# Fitting a minibinder to a GXWXG protein

The surface our binder covers is a stretch of β-strands and adjoining loops on the GXWXG protein of Rhodococcus hoagii, where aromatic and charged side chains lie close together. All structures and effects on binding here come from a prediction model, not from the bench.

The target: MNVRDEVAALRARTDRIDPRELDSIWDRLAPCRPVDLIGYRWRGFDFDTGHRTSGLLRRAHWYGKAFASESDVQPLLCRSEDGQLFSDIGTGHGEASLWEVVFRGEVTATMVYDGMPVFDHFKKVDDDTVIGVMNGKGTLVFDGGEHFWFGLERDVAL

The 65-residue starting binder: VLTWAEARALLERNSGPRVLRLDADGNVRARPARDSDRLAGYDDDDDDDDDDLTVVIRRFPRDER

Here is the predicted structure of the unmutated complex.
């Protein structure tokens, strides 16, 4: 089974996912480049690994991220009660920017929050889907020693 | 020793890759990256690997708009 099919299978899972399954998939993905993200709004999804960030994002009605440029990234587009999207700047202490960072021996596109040292590293499943992994100081990002794993699907052009 | 804001300003001013080391208090140390820093590990220093976060980071190169 190729990695694209394995990601689709994980997205269809109805039971708890062991984060080590995502480590294995991550190792086989191609690095994402900043140019692969820029110019689009991306709809977010997560993997049910039990990480507390999933609940936080659900309560905030997180929709996804928008990458207008390397210096203009809205990481927490959330849906208000009237259905409109807004950029939440409270949870992430501002907005974000795109960089290139070494993660697990590879240079990948990485979103960094402007106001806190939290890093979302990306690798590419295909032109319309990327997998993200949140990294940072343990008290900010880890739950039970595990990273938060999520994905983005290309939504619309900006 | 830098705050996160100062570290970001340093990175924005400089195009070369940097190694950042962030301690538990949010203090940042920065240095230019070496060729060996591309590997996942860093220093062979065994004493404090678990408490600090180390990242090798650079600006996305401008194909200038």
């Amino acid at each position: 089974m190729n990695v694209r099919d394995e990601v689709a299978a994980l997205r269809a899972r109805t039971d708890r996912i062991d984060p080590r399954e995502l480590d294995s998939i991550w190792d086989r993905l191609a690095p994402c480049r900043p140019v692969d993200l820029i110019g689009y709004r991306w709809r977010g999804f997560d993997f049910d690994t039990g990480h507390r960030t999933s609940g936080l994002l659900r309560r905030a009605h997180w929709y996804g991220k928008a990458f207008a440029s390397e210096s203009d990234v809205q990481p927490l587009l959330c849906r208000s009660e009237d259905g409109q999207l807004f950029s939440d700047i409270g949870t992430g202490h501002g907005e974000a920017s795109l960089w290139e960072v070494v993660f697990r021996g590879e240079v990948t596109a990485t979103m960094v929050y402007d106001g806190m040292p939290v890093f979302d590293h990306f690798k590419k499943v295909d032109d319309d889907t990327v997998i993200g992994v949140m990294n940072g100081k343990g008290t900010l990002v880890f739950d039970g020693g595990e990273h938060f794993w999520f994905g983005l699907e290309r939504d619309v052009a900006l | 020793v830098l705050t996160w804001a100062e570290a970001r300003a340093l990175l924005e001013r400089n195009s070369g890759p940097r190694v950042l080391r962030l301690d538990a208090d949010g203090n940042v140390r920065a240095r230019p990256a070496r060729d060996s820093d591309r590997l996942a590990g860093y220093d062979d220093d065994d004493d404090d690997d678990d408490d600090d976060l180390t990242v090798v980071i650079r600006r996305f190169p401008r194909d200038e708009r």

Each candidate is made from the best design so far, called the reference, and compared with it. Mutations are always in the binder, and they carry forward only when a candidate becomes the reference.

## The third strand, the first helix and their neighbours

Problem: Binder Val55, in the third strand, rests on target Phe119. Is V55R a good idea or a bad one?

Solution: A bad one; predicted binding drops sharply, and no reliable complex emerges. A long, charged side chain probably suits this aromatic surface poorly.

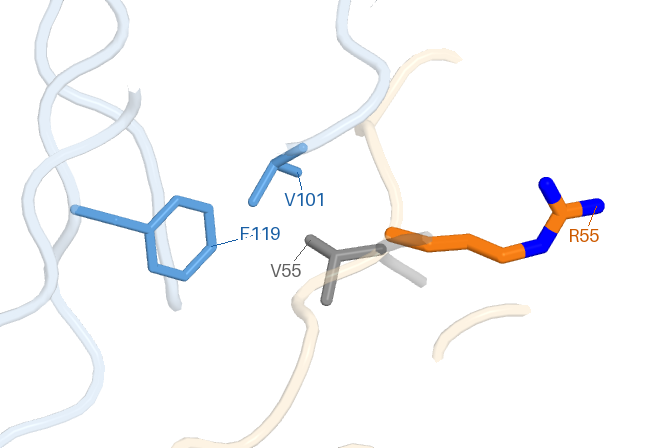
V55R near target Val101 and Phe119, with the old side chain gray, the new one orange and target residues blue. These views use one predicted model apiece and draw its polar contacts as dashes; the text counts only contacts that most of the models share.

Problem: Binder Trp4, in the first helix, covers target Val112, Gly115, Met116, Pro117 and Phe119. Binder Arg58 forms a salt bridge with target Glu100, while Ala40 has no steady partner. Would a W4I, A40Q, R58K candidate bind better or worse?

Solution: Far worse, the model predicts, with no dependable placement. Losing the broad indole ring is a plausible cause, though it is not tested alone.

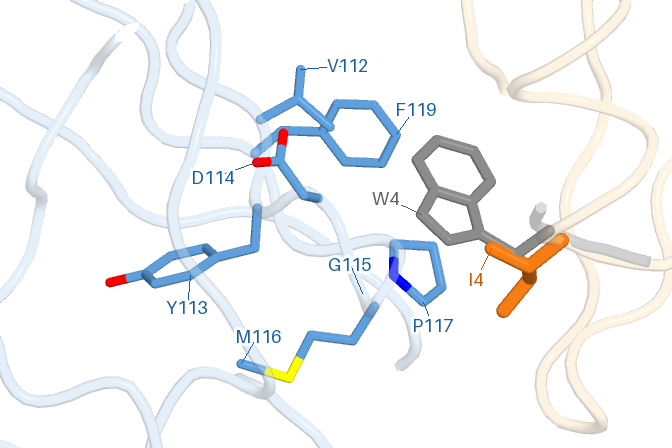
W4I, overlaid on the reference pose, near target Val112 through Pro117 and Phe119.

Problem: Binder Ile57 lies against target Trp99 and Val101; binder Ala40 and Arg65 make no lasting contact. Would you expect A40L, I57L and R65K to help engagement?

Solution: No, they should hinder it greatly, and the pose becomes uncertain. Leucine favors a strand less than β-branched isoleucine does, but the other mutations could contribute.

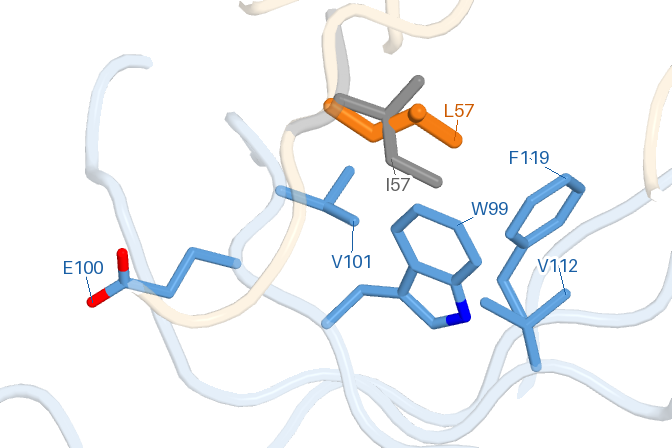
I57L near target Trp99, Val101 and Phe119.

Problem: Binder Leu22, in the first strand, touches target Pro117. Would L22S make the binder better?

Solution: Probably not; it looks far worse, with no convincing modelled complex. Small, polar serine presumably cannot cover the proline ring, and may also loosen the binder's fold.

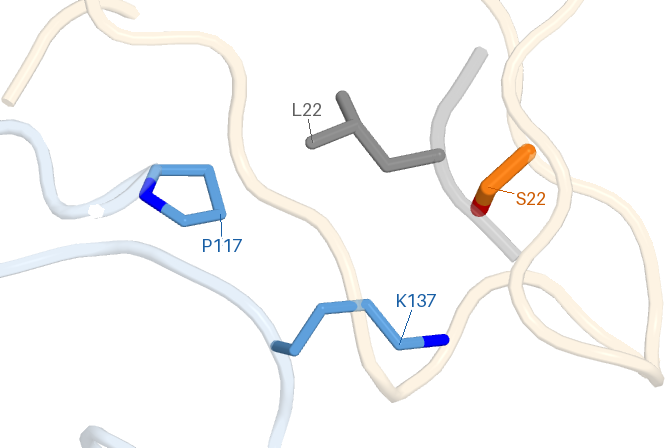
L22S, overlaid on the reference pose, near target Pro117 and Lys137.

Problem: Binder Leu53, in the third strand, sits on target Phe119 and Gly136. Is L53M better, worse or the same?

Solution: About the same, as computed. Methionine keeps both partners, likely because it is similarly sized and hydrophobic.

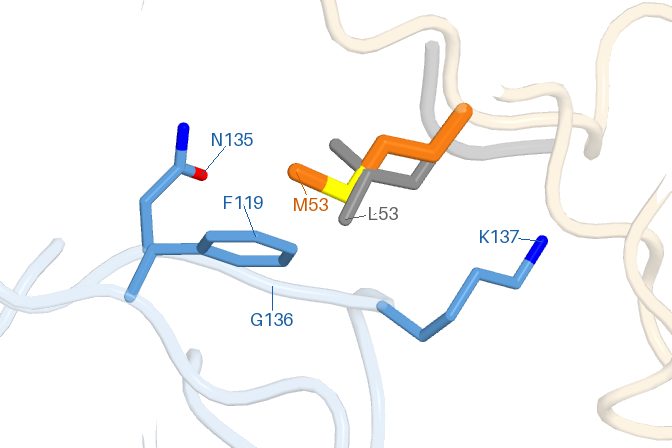
L53M near target Phe119, Gly136 and Lys137.

Problem: Binder Arg8 hydrogen-bonds to target Ser97 and pairs its charge with Asp114. Binder Arg38 grazes target Val102, and Arg18 has no regular contact. Are R8L, R18W and R38Y a good idea?

Solution: Neither good nor bad; predicted binding holds steady. Binder Leu8 touches target Asp114 without the polar bonds, while binder Tyr38 settles on target Val102 and Val107. Gains may offset losses.

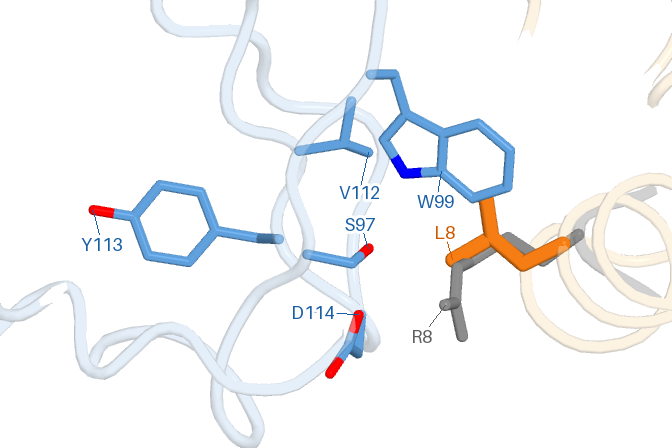
R8L near target Ser97, Trp99 and Asp114.

## The strand pairing and its flanks

Problem: Binder Asp52 brushes target Lys137, Leu53 meets target Phe119 and Gly136, and Phe60 nestles against target Pro34, Val35, Ile38 and Glu70. Would a D52E, L53H, F60H candidate bind better or worse?

Solution: Predicted binding is far worse, and the model cannot place the binder confidently. Putting polar histidines at two hydrophobic contacts may explain it.

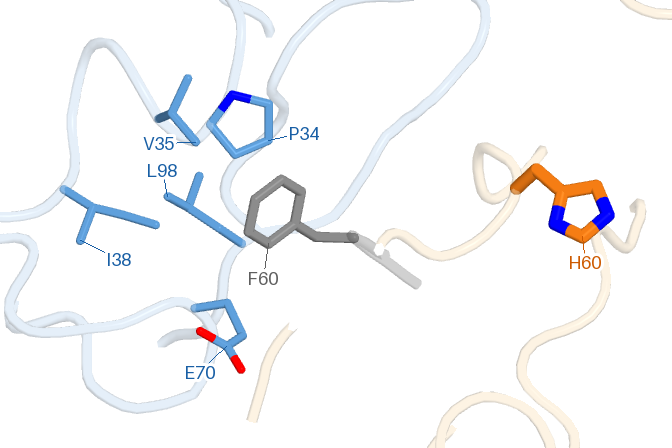
F60H, overlaid on the reference pose, near target Pro34, Val35, Ile38 and Glu70.

Problem: Binder Ile57 contacts target Trp99 and Val101, Arg58 pairs with target Glu100, and Ala40 has no fixed partner. Should A40V, I57K and R58E help engagement?

Solution: No, they are expected to hinder it severely, leaving no trustworthy pose. Lysine would bring charge to a hydrophobic patch, and glutamate could repel target Glu100.

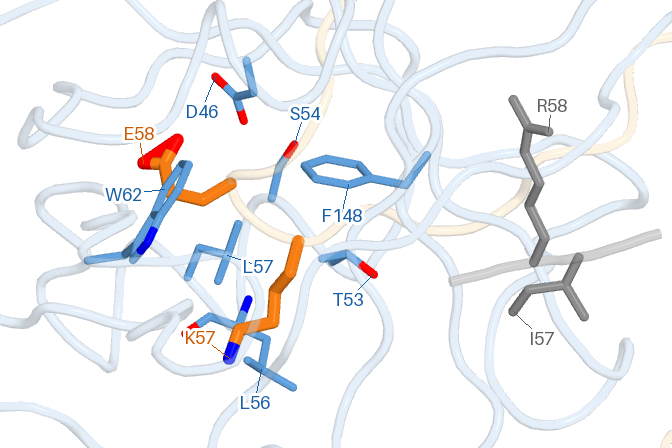
I57K and R58E, overlaid on the reference pose, with target Asp46, Thr53, Leu57 and Trp62 among the residues drawn.

Problem: Binder Ala24 skims target Lys137, while Ile57 and Arg58 lie along target Trp99 to Val101. Would A24F, I57L and R58Y make a better binder?

Solution: Probably not; the prediction is far worse and the docking unreliable. I57L recurs, which casts suspicion on it without isolating it.

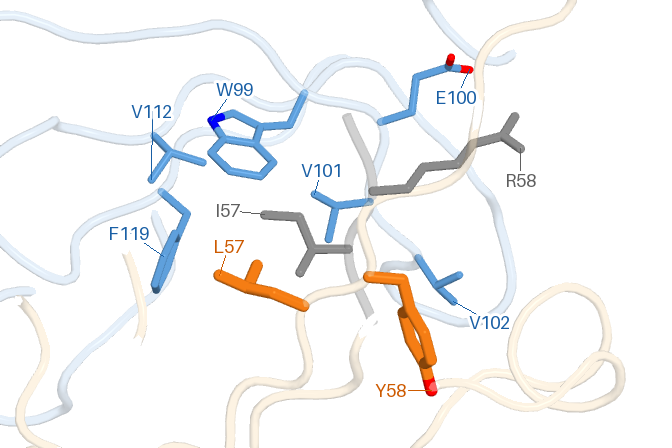
I57L and R58Y near target Trp99 through Val102.

Problem: Binder Glu12 touches target Trp99, the backbone of binder Asp51 bonds to target Lys137, and binder Arg58 holds target Glu100 by backbone and side chain. Is E12R, D51G, R58I better, worse or the same?

Solution: Better, by prediction, and it becomes the reference. Binder Arg12 leaves the interface, and Gly51 keeps the backbone bond. Binder Ile58 retains the strand pairing and adds packing on target Val102 and Val107. Its salt bridge is gone, but binder Arg59 gains one with target Glu70. The added packing may help, though the three mutations share the credit.

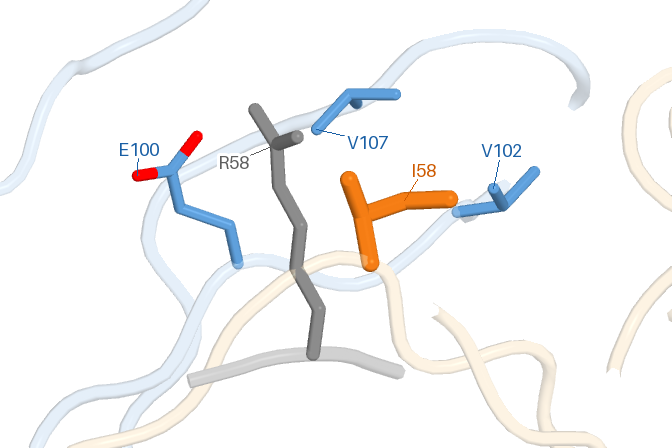
R58I near target Glu100, Val102 and Val107.

Problem: Binder Arg38 lightly touches target Val102, Gly105 and Val107, Val55 rests on target Phe119, and Gly41 has no steady contact. Are R38Y, G41D and V55R a good idea?

Solution: A bad one; modelled binding falls steeply and the pose is unresolved. V55R did this alone earlier, making it the likely cause.

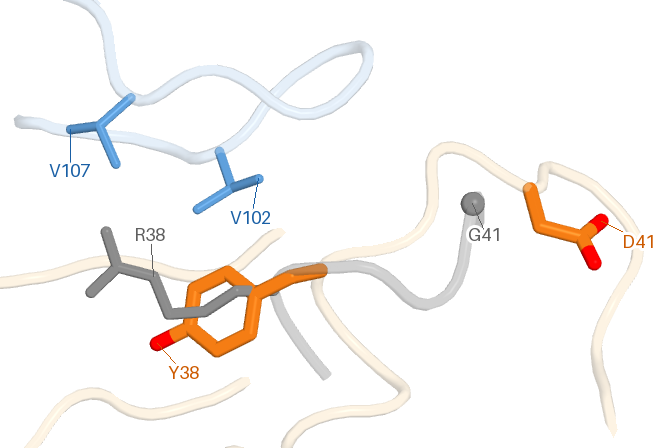
R38Y and G41D with target Val102 and Val107.

Problem: Binder Arg38 grazes the area around target Val102, Ile58 covers target Glu100, Val102 and Val107, and Glu64 touches target Ser71. Would an R38Y, I58R, E64A candidate bind better or worse?

Solution: Neither; the prediction is about the same. Binder Tyr38 takes over target Val102, binder Arg58 regains its salt bridge, and Ala64 only brushes the target. Isoleucine at 58 therefore seems replaceable in this company.

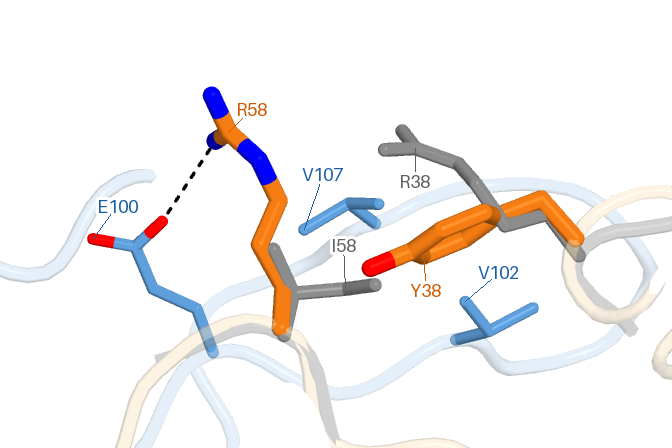
I58R and R38Y near target Glu100, Val102 and Val107.

## The C-terminal loop

Problem: Binder Glu64 leans on target Ser71. Would you expect E64K to help engagement?

Solution: No, predicted engagement is essentially unaffected. Lysine finds no steady partner, suggesting that the glutamate's contact contributes little.

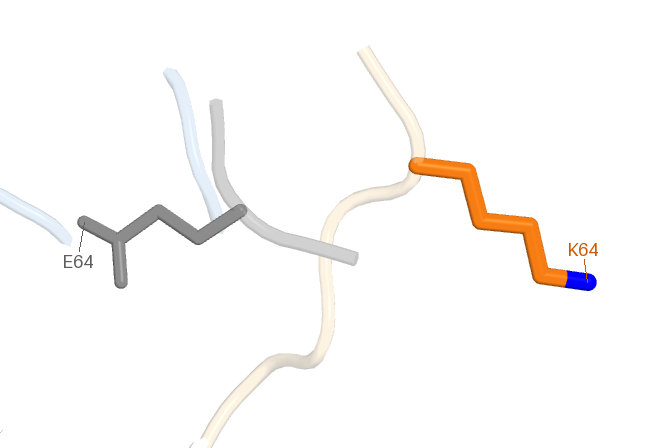
E64K, with the reference overlaid on the new pose and no target residue close enough to draw.

Problem: Start again from binder Glu64 against target Ser71. Would E64I make the binder better?

Solution: Probably, yes; it is predicted to be far better and becomes the reference. Binder Ile64 packs on target Trp99, plausibly burying aromatic surface that neither charged residue covered. Elsewhere, binder Asp44 replaces Asp43 against target Phe103 and Arg104.

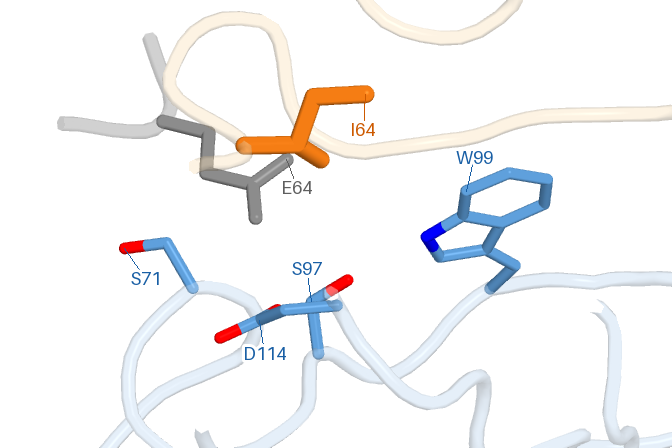
E64I near target Ser71, Ser97, Trp99 and Asp114.

Problem: Binder Pro61 fits against target Glu70, Ser71 and Trp99. Is P61I better, worse or the same?

Solution: Far worse, as modelled. Isoleucine keeps target Glu70 and Ser71 but trades Trp99 for Ser97. Proline's rigid ring may hold the loop in shape over the tryptophan.

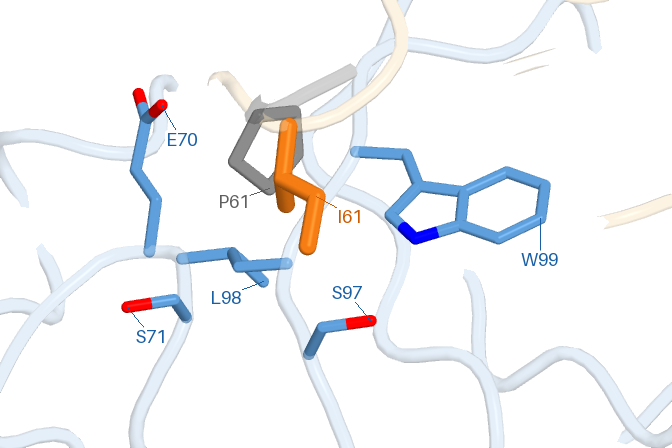
P61I near target Glu70, Ser71, Ser97 and Trp99.

## The first helix and the loops

Problem: Binder Trp4 spans target Val112 to Phe119 and hydrogen-bonds to the backbone there. Binder Arg59 forms salt bridges with target Glu70 and Glu100, and binder Arg65 with target Glu95 and Asp114. Are W4Y, R59H and R65Y a good idea?

Solution: A bad one; computed binding drops heavily, with no credible pose. Removing both arginines probably forfeits charge pairing, and the smaller ring may add to the loss.

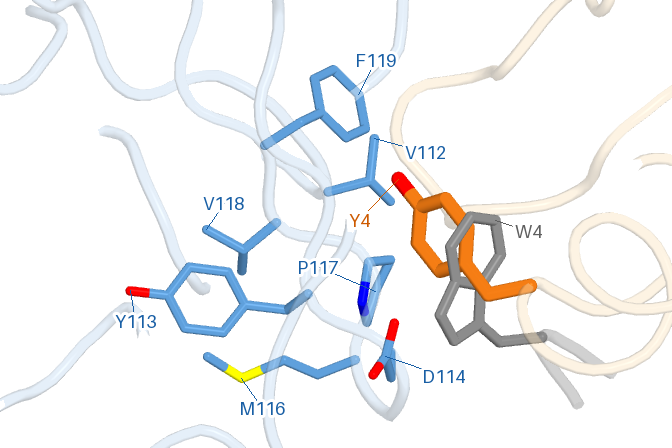
W4Y near target Val112, Asp114, Met116, Pro117 and Phe119.

Problem: Binder Trp4 covers that same patch. Binder Asp45 touches target Phe103 and His147 and pairs with Arg104, while binder Leu53 meets target Gly136 and Lys137. Would a W4Y, D45Y, L53Y candidate bind better or worse?

Solution: Worse, the model says. Binder Tyr4 no longer packs on target Val112 or Phe119. Binder Tyr45 shifts to target Phe142 and Gly145 without a salt bridge, and binder Tyr53 lies on target Phe119 and Gly136. The new aromatic contacts apparently fail to repay the losses.

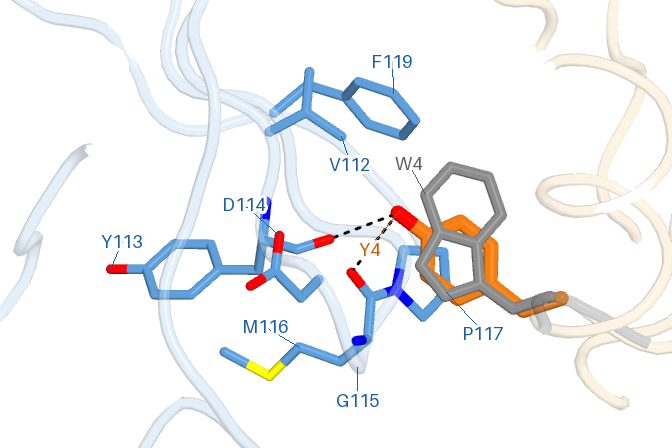
W4Y near target Val112 through Pro117 and Phe119.

## What this target wants

The best design carries E12R, D51G, R58I and E64I. It has a confidently modelled interface and is predicted to bind far better than the start.

Its sequence: VLTWAEARALLRRNSGPRVLRLDADGNVRARPARDSDRLAGYDDDDDDDDGDLTVVIIRFPRDIR

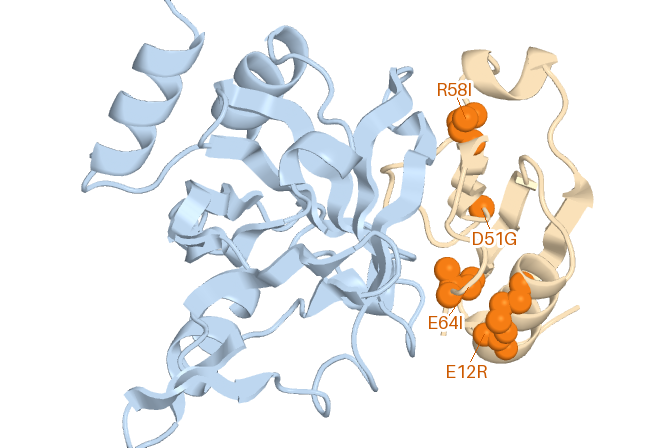
The final complex, with the target pale blue, the binder pale orange and side chains that differ from the start as orange spheres.

The predictions favor a binder strand whose backbone pairs with target Glu100 and Val102, with hydrophobic cover on either side. Around target Pro117 and Phe119, they favor binder Trp4, Leu22 and Val55, with leucine or methionine at 53. Around target Trp99, they favor binder Ile57, Pro61 and Ile64, the last giving the clearest single gain.

Charges appear best placed at the rim: binder Arg59 and Arg65 beside the target's acidic residues, and binder Asp45 beside target Arg104. That evidence comes from combined mutations and is less certain, as is the tolerance for isoleucine or arginine at 58.

The predictions argue most directly against arginine at binder position 55, serine at 22 and isoleucine at 61. They also discourage replacing Trp4 or Ile57, although neither was changed alone.